# An antibody Fv against a DUF504 domain protein

The starting design is an antibody Fv whose heavy and light chains both sit on a DUF504 domain-containing protein from Flavobacteriia.

Target sequence: MSEISKVVKTQSVHDSVYDRAELVEKELIPAMKFPVEEVLLTEEERKQRARKIHRATSLGNLEKHKVHIVFEDNNGLKKTSTTIWAQTEKKIVLKGGNSIPVHRIWEVVI

Starting design: VH: EVTLKESGPALVKPTQTLTLTCTFSGFDFNRYPTAIGWIRQPPGKALEWLANIRAIRNEYYNPSLKNRLTISKDTSKNQVVLTMTNMDPVDTATYYCARVTSKGFIVWGQGTMVTVSS VL: DIQMTQSPSSLSASVGDRVTITCLASEDISSELAWYQQKPGKAPKLLIYAADNLESGVPSRFSGSGSGTDYTLTISSLQPEDFATYYCQQAFRYPFTFGGGTKVEIK

Structure prediction before any mutation:
């Protein structure tokens, strides 16, 4: 495999929002400001996010399973590792009571 | 003020590769989730979406173009580049770049006419 | 892929007329539909997003309606600057697809 081929494969496979996101403690979330703009451009992506949140919430409540939540505030991409306790129409509630607006969530990694 | 401007050759020969550059300003491509997309319009015909690139490297392509398209970015220059291989006279069109959000194609460049001819 | 069928392909109307343009999607797109206006030699301009939301700066004589597969753009009282070609576009999933366009001409 050529050097050019290796670079292309690495860039196309592993250059994701998860890898670029800054790991933060969930306790920092209340100080963050979230723009009104939705991060996902299609309804299909938003529906898939909703299914992932639903599954992560079930695993959190039944097994206390931690997930990675990739989200974006007004300063950039962040991720946190925690349990999702609940989902309302507009936000998810994390272990400890902090919340993230759903429209700012890029991805939930179970 | 958000602006986008397309640049590239006006004339391309069949089988050659087209490279178009979208130069943009007035928004932070890296700060908020947004995309730059390419759309073309053959003379007198309908619009056809070609590709999107998001600020994070996630590219989406129109599958009808069978891997002829590559979209990339150079954030240091506020540019997005579209490459289209094996050009044919049927690819003659005005090519637009546009800012894309969940509302759709919210701001368009002026377009650049590309003619594919011997 | 989601096919978008627009009708009519063209129409002639007078200033002051009420104009209705329809767009049919080949499957349910959950109101993820945009309308664009394009004047000759110009780029398209977003008018309506999410089926019925007016983009900032667009005159209130423009409105959108519909759900599921059937969508409509209405111009309540046609003005001279409204003579243009109109396109619908679905944003439900990739690939994004456009209708064939409706040319509105002066009668």
């Amino acid at each position: 495999m050529s050097e050019i081929s290796k670079v292309v494969k690495t860039q196309s496979v592993h250059d994701s929002v998860y890898d670029r996101a800054e790991l933060v403690e969930k306790e920092l979330i209340p100080a963050m400001k979230f723009p009104v703009e939705e991060v996902l451009l299609t309804e299909e992506e938003r529906k898939q996010r909703a299914r992932k949140i639903h599954r992560a919430t079930s695993l959190g409540n039944l097994e206390k399973h931690k997930v990675h939540i990739v989200f974006e505030d007004n300063n950039g991409l962040k991720k946190t590792s925690t349990t999702i306790w609940a989902q309302t129409e507009k936000k998810i509630v994390l272990k400890g009571g902090n919340s993230i607006p759903v429209h700012r969530i890029w991805e939930v990694v179970i | 003020e958000v602006t986008l401007k397309e640049s590239g050759p006006a004339l391309v020969k069949p089988t050659q590769t087209l490279t178009l550059t979208c130069t943009f300003s007035g928004f932070d491509f890296n700060r908020y989730p947004t995309a730059i997309g390419w759309i073309r319009q053959p003379p007198g015909k309908a619009l056809e979406w070609l590709a999107n690139i998001r600020a994070i490297r996630n590219e989406y392509y129109n599958p009808s173009l069978k891997n002829r398209l590559t979209i990339s970015k150079d954030t240091s220059k506020n540019q997005v580049v579209l490459t289209m291989t094996n050009m044919d006279p049927v690819d003659t069109a005005t090519y637009y770049c546009a800012r894309v959000t969940s509302k759709g194609f919210i701001v368009w460049g002026q377009g650049t006419m590309v003619t594919v001819s011997s | 892929d989601i096919q978008m069928t627009q009708s009519p392909s063209s129409l002639s109307a007078s200033v002051g007329d009420r104009v209705t343009i329809t767009c049919l999607a080949s499957e349910d797109i959950s109101s993820e539909l945009a309308w664009y206006q394009q004047k000759p030699g110009k780029a398209p301009k977003l008018l309506i997003y999410a089926a019925d939301n007016l983009e900032s700066g667009v005159p209130s004589r423009f409105s959108g309606s519909g759900s599921g597969t059937d969508y409509t753009l209405t111009i309540s009282s046609l003005q001279p600057e409204d003579f243009a070609t109109y396109y619908c576009q679905q944003a439900f999933r990739y690939p994004f697809t456009f209708g064939g366009g409706t040319k509105v001409e002066i009668k």

All structures and effects on binding described here come from computation, not from measurement. Numbering is sequential along each chain, and antibody residues are marked heavy or light.

Light CDR-L3 lies along target Thr42, Glu43 and Glu44, where a helix begins, and CDR-L1 reaches target Arg46 and Lys47. Heavy CDR-H1 and CDR-H3 rest on the preceding loop, at target Pro35, Glu38 and Val39. CDR-H2 covers a largely hydrophobic patch formed by target Val17, Arg20, Leu77 and Trp106. Each mutant is compared with the parent sequence, the best design up to that point.

## CDR-L3 and the acidic start of the helix

What does light Arg93Lys/Tyr94Val do? Predicted affinity is much lower. In the parent sequence, the arginine lies against target Glu44 and the tyrosine against Thr42. Lysine keeps the charge, whereas valine gives up a broad ring, but the mutant has no reliable binding model, so the cause stays open.

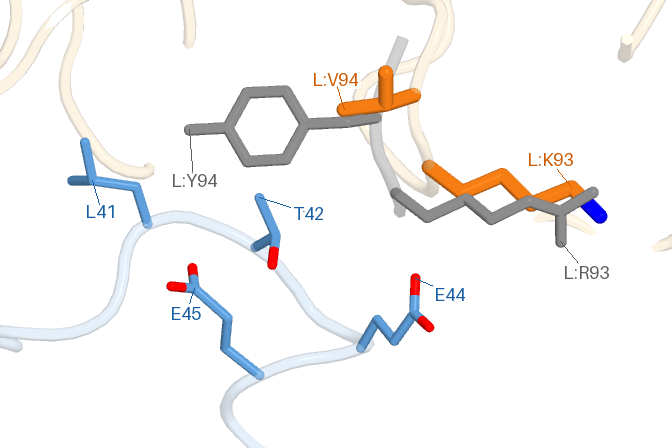
Light Arg93Lys/Tyr94Val near target Thr42 and Glu44, with old side chains gray, new ones orange and target residues blue. Throughout, dashed lines are the polar contacts of just the one model drawn; some don't hold up in repeat predictions, and the text doesn't count them.

How does heavy Ala35Phe/light Phe92His fare? The predicted effect is negative. The alanine only grazes target Leu41, while light Phe92 rests on target Glu43 and forms backbone hydrogen bonds with Glu43 and Glu44. A ring may be too bulky at heavy position 35, though the mutant cannot be placed with confidence.

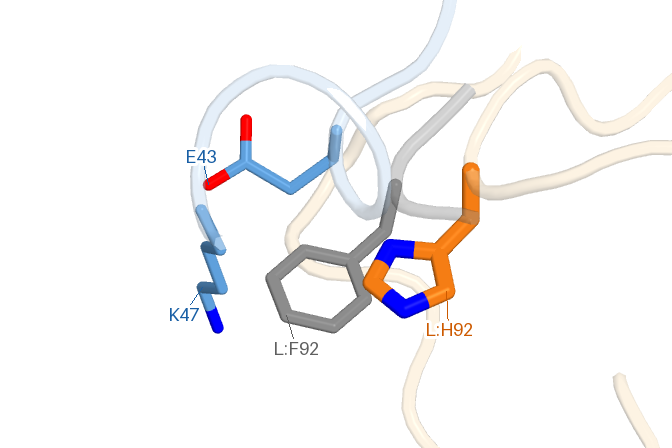
Light Phe92His beside target Glu43 and Lys47.

What about heavy Ala35Ser/Arg57Tyr with light Ser30Lys/Phe92His? This set is expected to reduce affinity sharply. Heavy Ala35 and Arg57 originally make only glancing contacts, but light Ser30 hydrogen-bonds to target Lys47, which an incoming lysine might repel. The mutant's placement is uncertain, and the histidine shared with the previous mutant could also contribute.

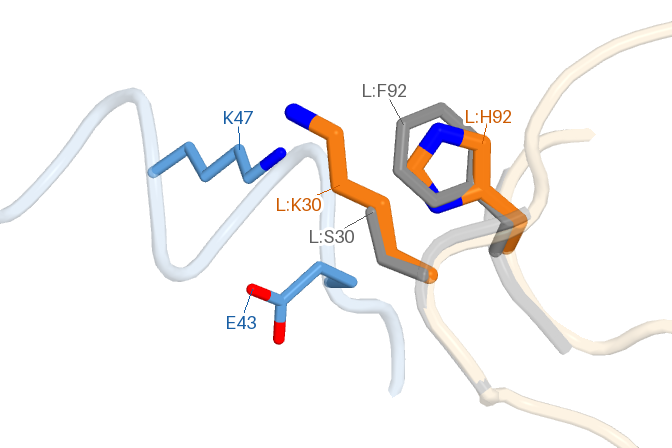
Light Ser30Lys/Phe92His, overlaid on the parent pose, near target Glu43 and Lys47.

## CDR-H2 and the hydrophobic patch

Does heavy Arg57Phe/light Phe92Asp alter binding? Predicted affinity is about the same. The arginine hardly reaches target Asp15, whereas its replacement settles against Val17. Light Asp92 loses the packing on target Glu43 but keeps both backbone bonds, which need no ring. Heavy Tyr60 also loses its hydrogen bond to target Glu45, so gains and losses may cancel.

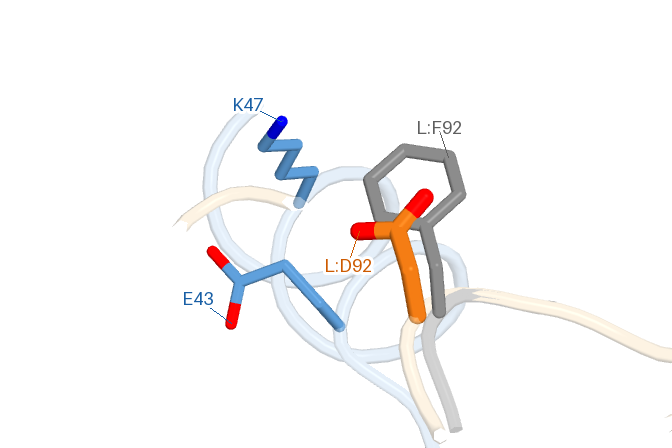
Light Phe92Asp beside target Glu43 and Lys47.

What follows from heavy Ile56Trp/light Phe92Thr? The predicted effect is neutral. Tryptophan covers the same target residues as isoleucine (Val17, Arg20, Leu77 and Trp106), so its extra bulk finds no new partner. Threonine preserves the packing and backbone bonds at the helix. The heavy Tyr60 hydrogen bond disappears, as does a close approach of like charges between light Glu32 and target Glu43.

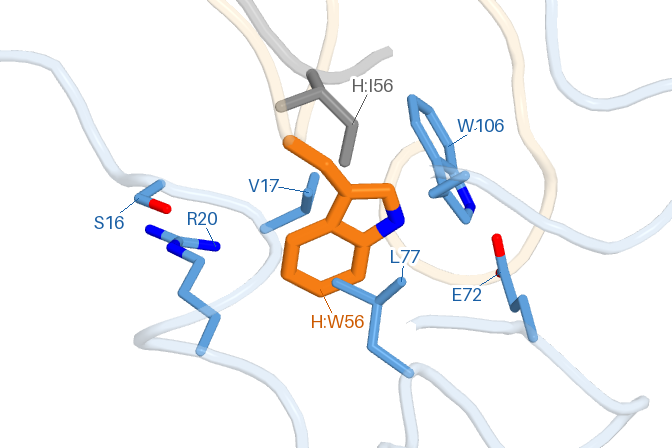
Heavy Ile56Trp among target Val17, Arg20, Leu77 and Trp106.

How does the interface respond to heavy Arg54Ile/Val100Trp? Predicted affinity is far lower. The arginine lies across target Leu41 and Trp106 and forms a salt bridge with Glu45, which isoleucine cannot do. The valine just brushes target Leu41, where tryptophan might be crowded. Without a dependable model of the mutant, either explanation is possible.

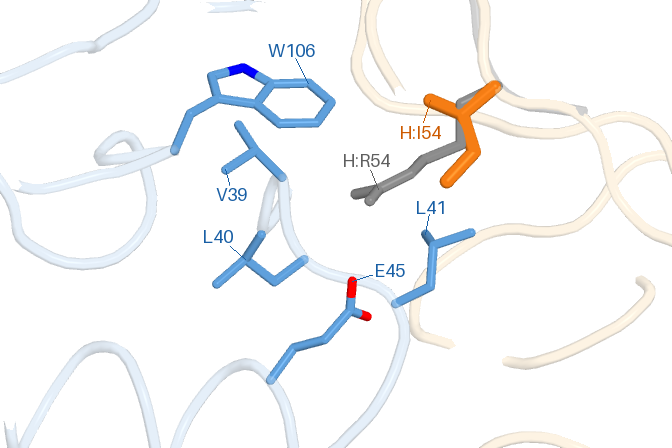
Heavy Arg54Ile, overlaid on the parent pose, near target Leu41, Glu45 and Trp106.

## CDR-H1, CDR-H3 and the loop before the helix

What happens with heavy Asn30Lys/Pro33Ser? Predicted affinity is much higher, and this mutant replaces the starting design as the parent sequence. Heavy position 30 has no lasting target contact before or after, and serine sits on target Val39 as proline did. The gain appears next door, where heavy Tyr32 adds a backbone hydrogen bond to target Glu72 and packing against Leu77. Heavy Lys73 also no longer sits near the like-charged target Arg20. Removing the rigid proline may let the loop settle, although the two mutations are not tested apart.

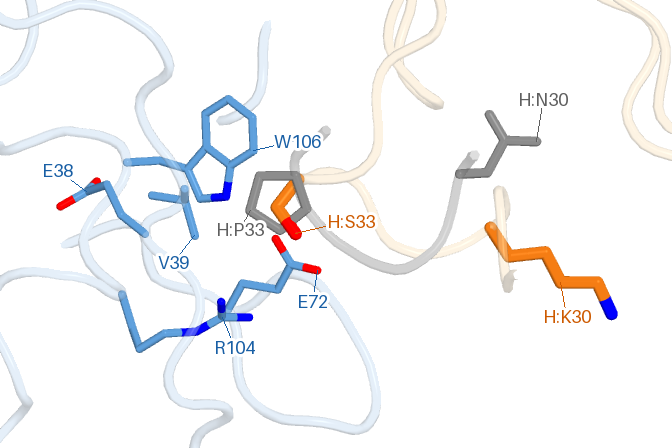
Heavy Asn30Lys/Pro33Ser near target Val39, Glu72 and Arg104.

How does heavy Arg57Lys/Thr101Pro compare? The predicted effect is strongly negative. The arginine skims target Val13 and Asp15, and the threonine skims Leu41, so lost contacts explain little. Proline may distort CDR-H3, but no trustworthy pose is available to check this.

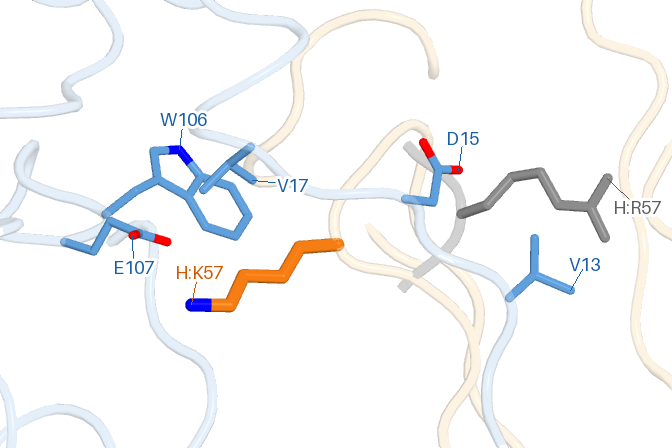
Heavy Arg57Lys, overlaid on the parent pose, near target Val13 and Asp15.

What comes of heavy Arg31Leu/light Ala91Ser? Predicted affinity hardly moves. The arginine lies against target Asn74 and hydrogen-bonds to its backbone, while leucine only grazes Glu72, Asp73 and Asn74. Serine retains the alanine's backbone bond to target Glu43. The arginine's hydrogen bond thus seems dispensable, as does that of heavy Tyr60, which is lost too.

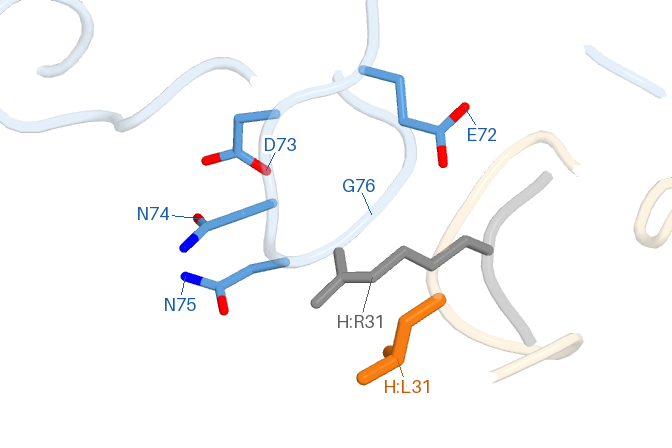
Heavy Arg31Leu beside target Glu72, Asp73 and Asn74.

And heavy Ser33Pro/Thr34Val/Asn58Ser with light Ala91Phe? These mutations are expected to reduce affinity greatly. In the parent sequence, heavy Ser33 touches target Val39, heavy Thr34 and Asn58 have no steady partner, and light Ala91 bonds to the backbone of target Glu43. Restoring proline may stiffen CDR-H1, and phenylalanine may crowd the helix, but the mutant's position is unresolved.

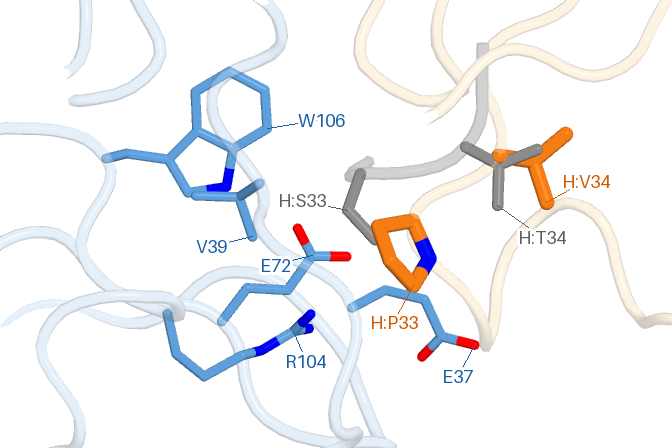
Heavy Ser33Pro/Thr34Val near target Val39, Glu72 and Trp106.

What is the effect of heavy Thr101Val/light Arg93Tyr? Predicted affinity is much lower. Locally little changes, as valine still brushes target Leu41 and tyrosine still lies against Glu44. However, heavy Tyr32 loses its contacts with target Glu72 and Leu77, and light Phe92 comes off target Lys47. Removing a positive charge beside the target's glutamates, or a hydroxyl from CDR-H3, may unsettle the wider fit.

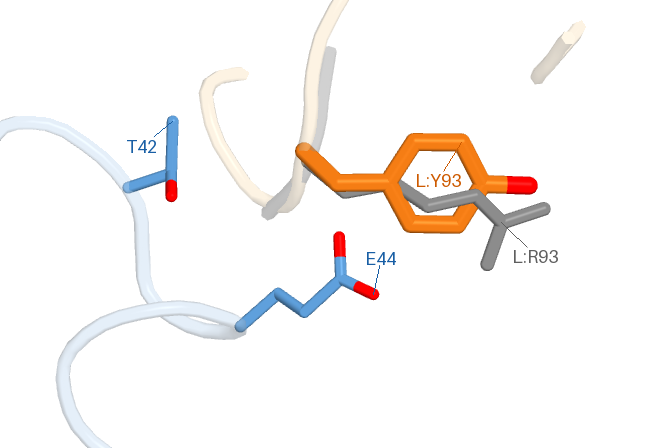
Light Arg93Tyr beside target Thr42 and Glu44.

## The helix face and the tip of CDR-H2

What does heavy Arg57Gly/light Phe92Glu do? It is expected to enhance affinity, and both mutations are carried forward. Glutamate keeps the backbone bonds and the packing on target Glu43, and forms a salt bridge with Lys47, which the ring merely leaned on. Glycine, like the arginine before it, scarcely meets the target, but may let CDR-H2 adjust. The backbone of heavy Ile56 now hydrogen-bonds to target Arg20, and heavy Ser33 bonds to target Glu72 and Arg104. These gains appear to outweigh heavy Tyr32 leaving target Glu72 and Leu77, and heavy Ile56 leaving target Val17.

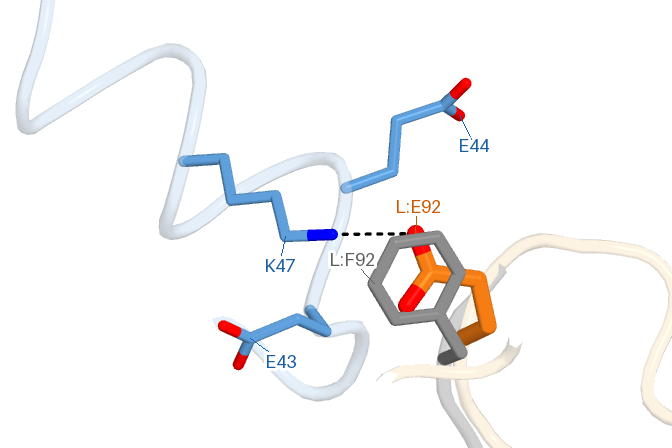
Light Phe92Glu with target Glu43, Glu44 and Lys47.

How does heavy Asn58Leu/light Tyr94Thr fare? Predicted affinity is essentially unchanged. The asparagine now touches target His14 and Trp106 and hydrogen-bonds to Arg20, while leucine makes nonpolar contact with Val17 and Trp106. Threonine gives up most of the tyrosine's contact with target Thr42. Either that ring is not essential or the leucine compensates.

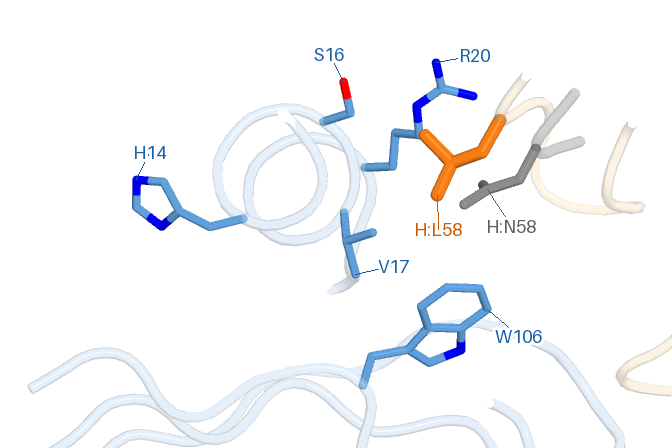
Heavy Asn58Leu among target His14, Val17, Arg20 and Trp106.

What about heavy Asp28Asn/light Glu32Ala? The predicted effect is positive, making this the parent sequence. Neither residue at heavy position 28 holds a target contact. Light Glu32 forms a salt bridge with target Arg46 but also sits close to the negative Glu43. Alanine keeps the packing on target Glu43 without the charge. Relief of repulsion may be worth more than the bridge, though the heavy mutation also removes an acid and could contribute.

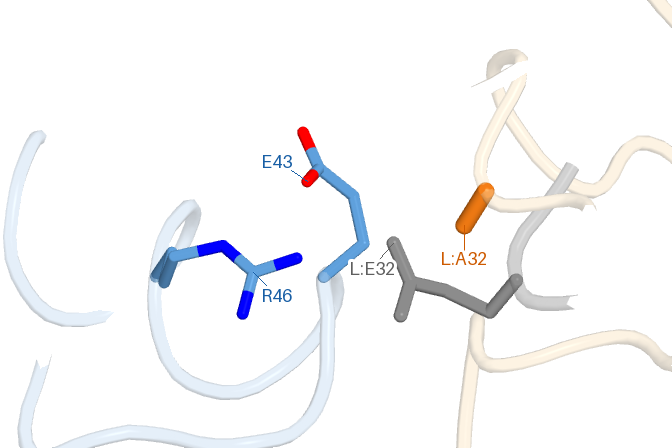
Light Glu32Ala beside target Glu43 and Arg46.

## Across the heavy and light contact surfaces

What results from heavy Arg31Leu/Asn58Tyr/Ser102Ala with light Ala91Ser? Predicted affinity is higher, and all four mutations are kept. Leucine contacts target Glu72 as well as the arginine's partner, Asn74. Tyrosine trades the asparagine's hydrogen bond to target Arg20 for packing on Gln11. Heavy Ala102 stays on target Glu38, and light Ser91 keeps its backbone bond.

The pose shifts as well. Heavy Tyr32 leaves target Glu37 for Arg20, Glu72 and Leu77, while heavy Ile56 releases target Leu77 and Trp106. Since heavy Arg31Leu/light Ala91Ser is neutral in an earlier parent sequence, the other two mutations may matter more, but the changed background prevents firm credit.

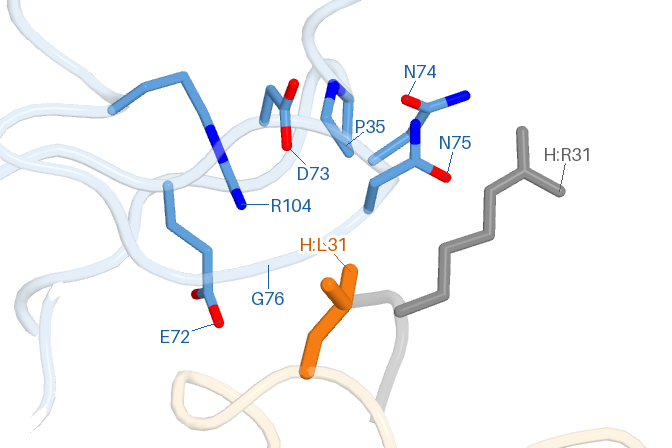
Heavy Arg31Leu near target Pro35, Glu72 and Asn74.

How does heavy Arg99Val/light Ser30Ile compare? This pair is expected to reduce affinity. The arginine forms a salt bridge with target Glu37, whereas valine finds no stable partner. Isoleucine replaces the serine's hydrogen bond to target Lys47 with packing on Glu43 and Lys47, and CDR-H1 loses contacts with target Glu72 and Arg20. Nonpolar side chains seem poor substitutes opposite these charged residues.

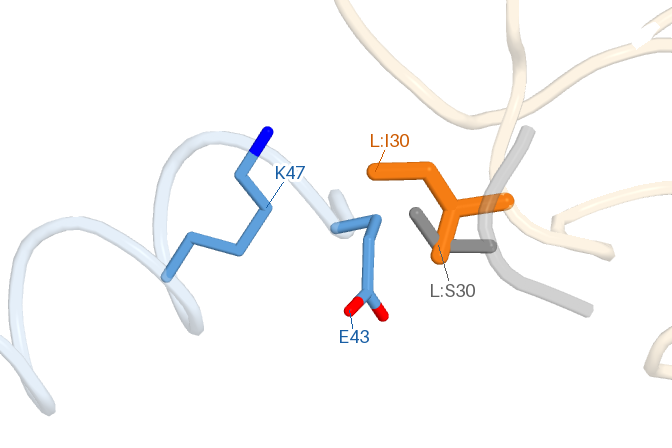
Light Ser30Ile beside target Glu43 and Lys47.

What happens with heavy Tyr32Lys/light Tyr94Phe? Predicted affinity is lower. Heavy Tyr32 lies against target Arg20 and Leu77 and hydrogen-bonds to Arg20 and Glu72, while lysine only grazes Glu72 and may be unwelcome near the arginine. Light Phe94 keeps target Thr42 but loses Val7. Heavy Leu31 also loses target Glu72, and heavy Ile56 moves from target Val17 to Trp106. Loss of the heavy-chain ring is the likelier cause, though it is not isolated.

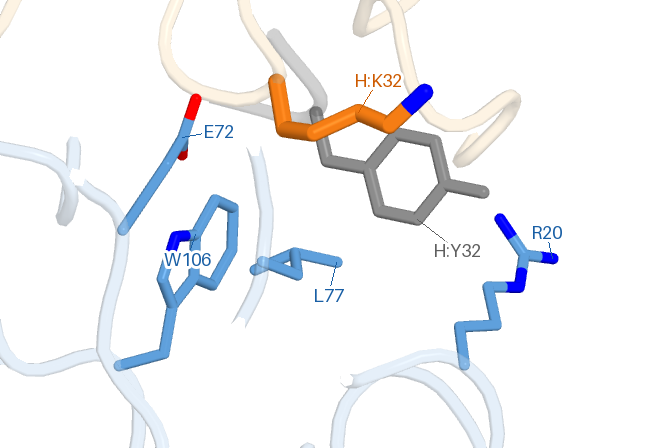
Heavy Tyr32Lys among target Arg20, Glu72 and Leu77.

## The whole interface

The best design overall carries heavy Asp28Asn/Asn30Lys/Arg31Leu/Pro33Ser/Arg57Gly/Asn58Tyr/Ser102Ala and light Glu32Ala/Ala91Ser/Phe92Glu. Its predicted affinity is much higher than that of the starting design, and its interface is modelled with confidence.

Final design: VH: EVTLKESGPALVKPTQTLTLTCTFSGFNFKLYSTAIGWIRQPPGKALEWLANIRAIGYEYYNPSLKNRLTISKDTSKNQVVLTMTNMDPVDTATYYCARVTAKGFIVWGQGTMVTVSS VL: DIQMTQSPSSLSASVGDRVTITCLASEDISSALAWYQQKPGKAPKLLIYAADNLESGVPSRFSGSGSGTDYTLTISSLQPEDFATYYCQQSERYPFTFGGGTKVEIK

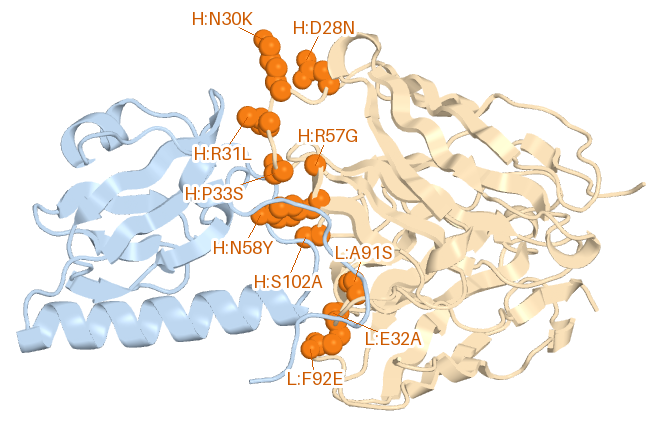
The final complex, with the target pale blue, the antibody pale orange and side chains that differ from the start as orange spheres.

On the light chain, the predictions favor backbone hydrogen bonds from positions 91 and 92 to the start of the target helix. They prefer a small residue at light 91, glutamate at light 92 and serine at light 30 facing target Lys47, arginine at light 93 beside target Glu44, and a small neutral residue at light 32 beside target Glu43.

On the heavy chain, they favor tyrosine at position 32 against target Arg20 and Leu77, a small hydrogen-bonding residue at heavy 33 near target Glu72, and a hydrophobic side chain at heavy 56, followed by glycine. Arginines at heavy 54 and 99 hold the target loop from Glu37 to Leu41.

The predictions disfavor mutants that remove those arginines, place proline at heavy 33 or 101, or put large rings at heavy 35, heavy 100 or light 91. Because every mutant combines mutations, each single-position preference remains an inference.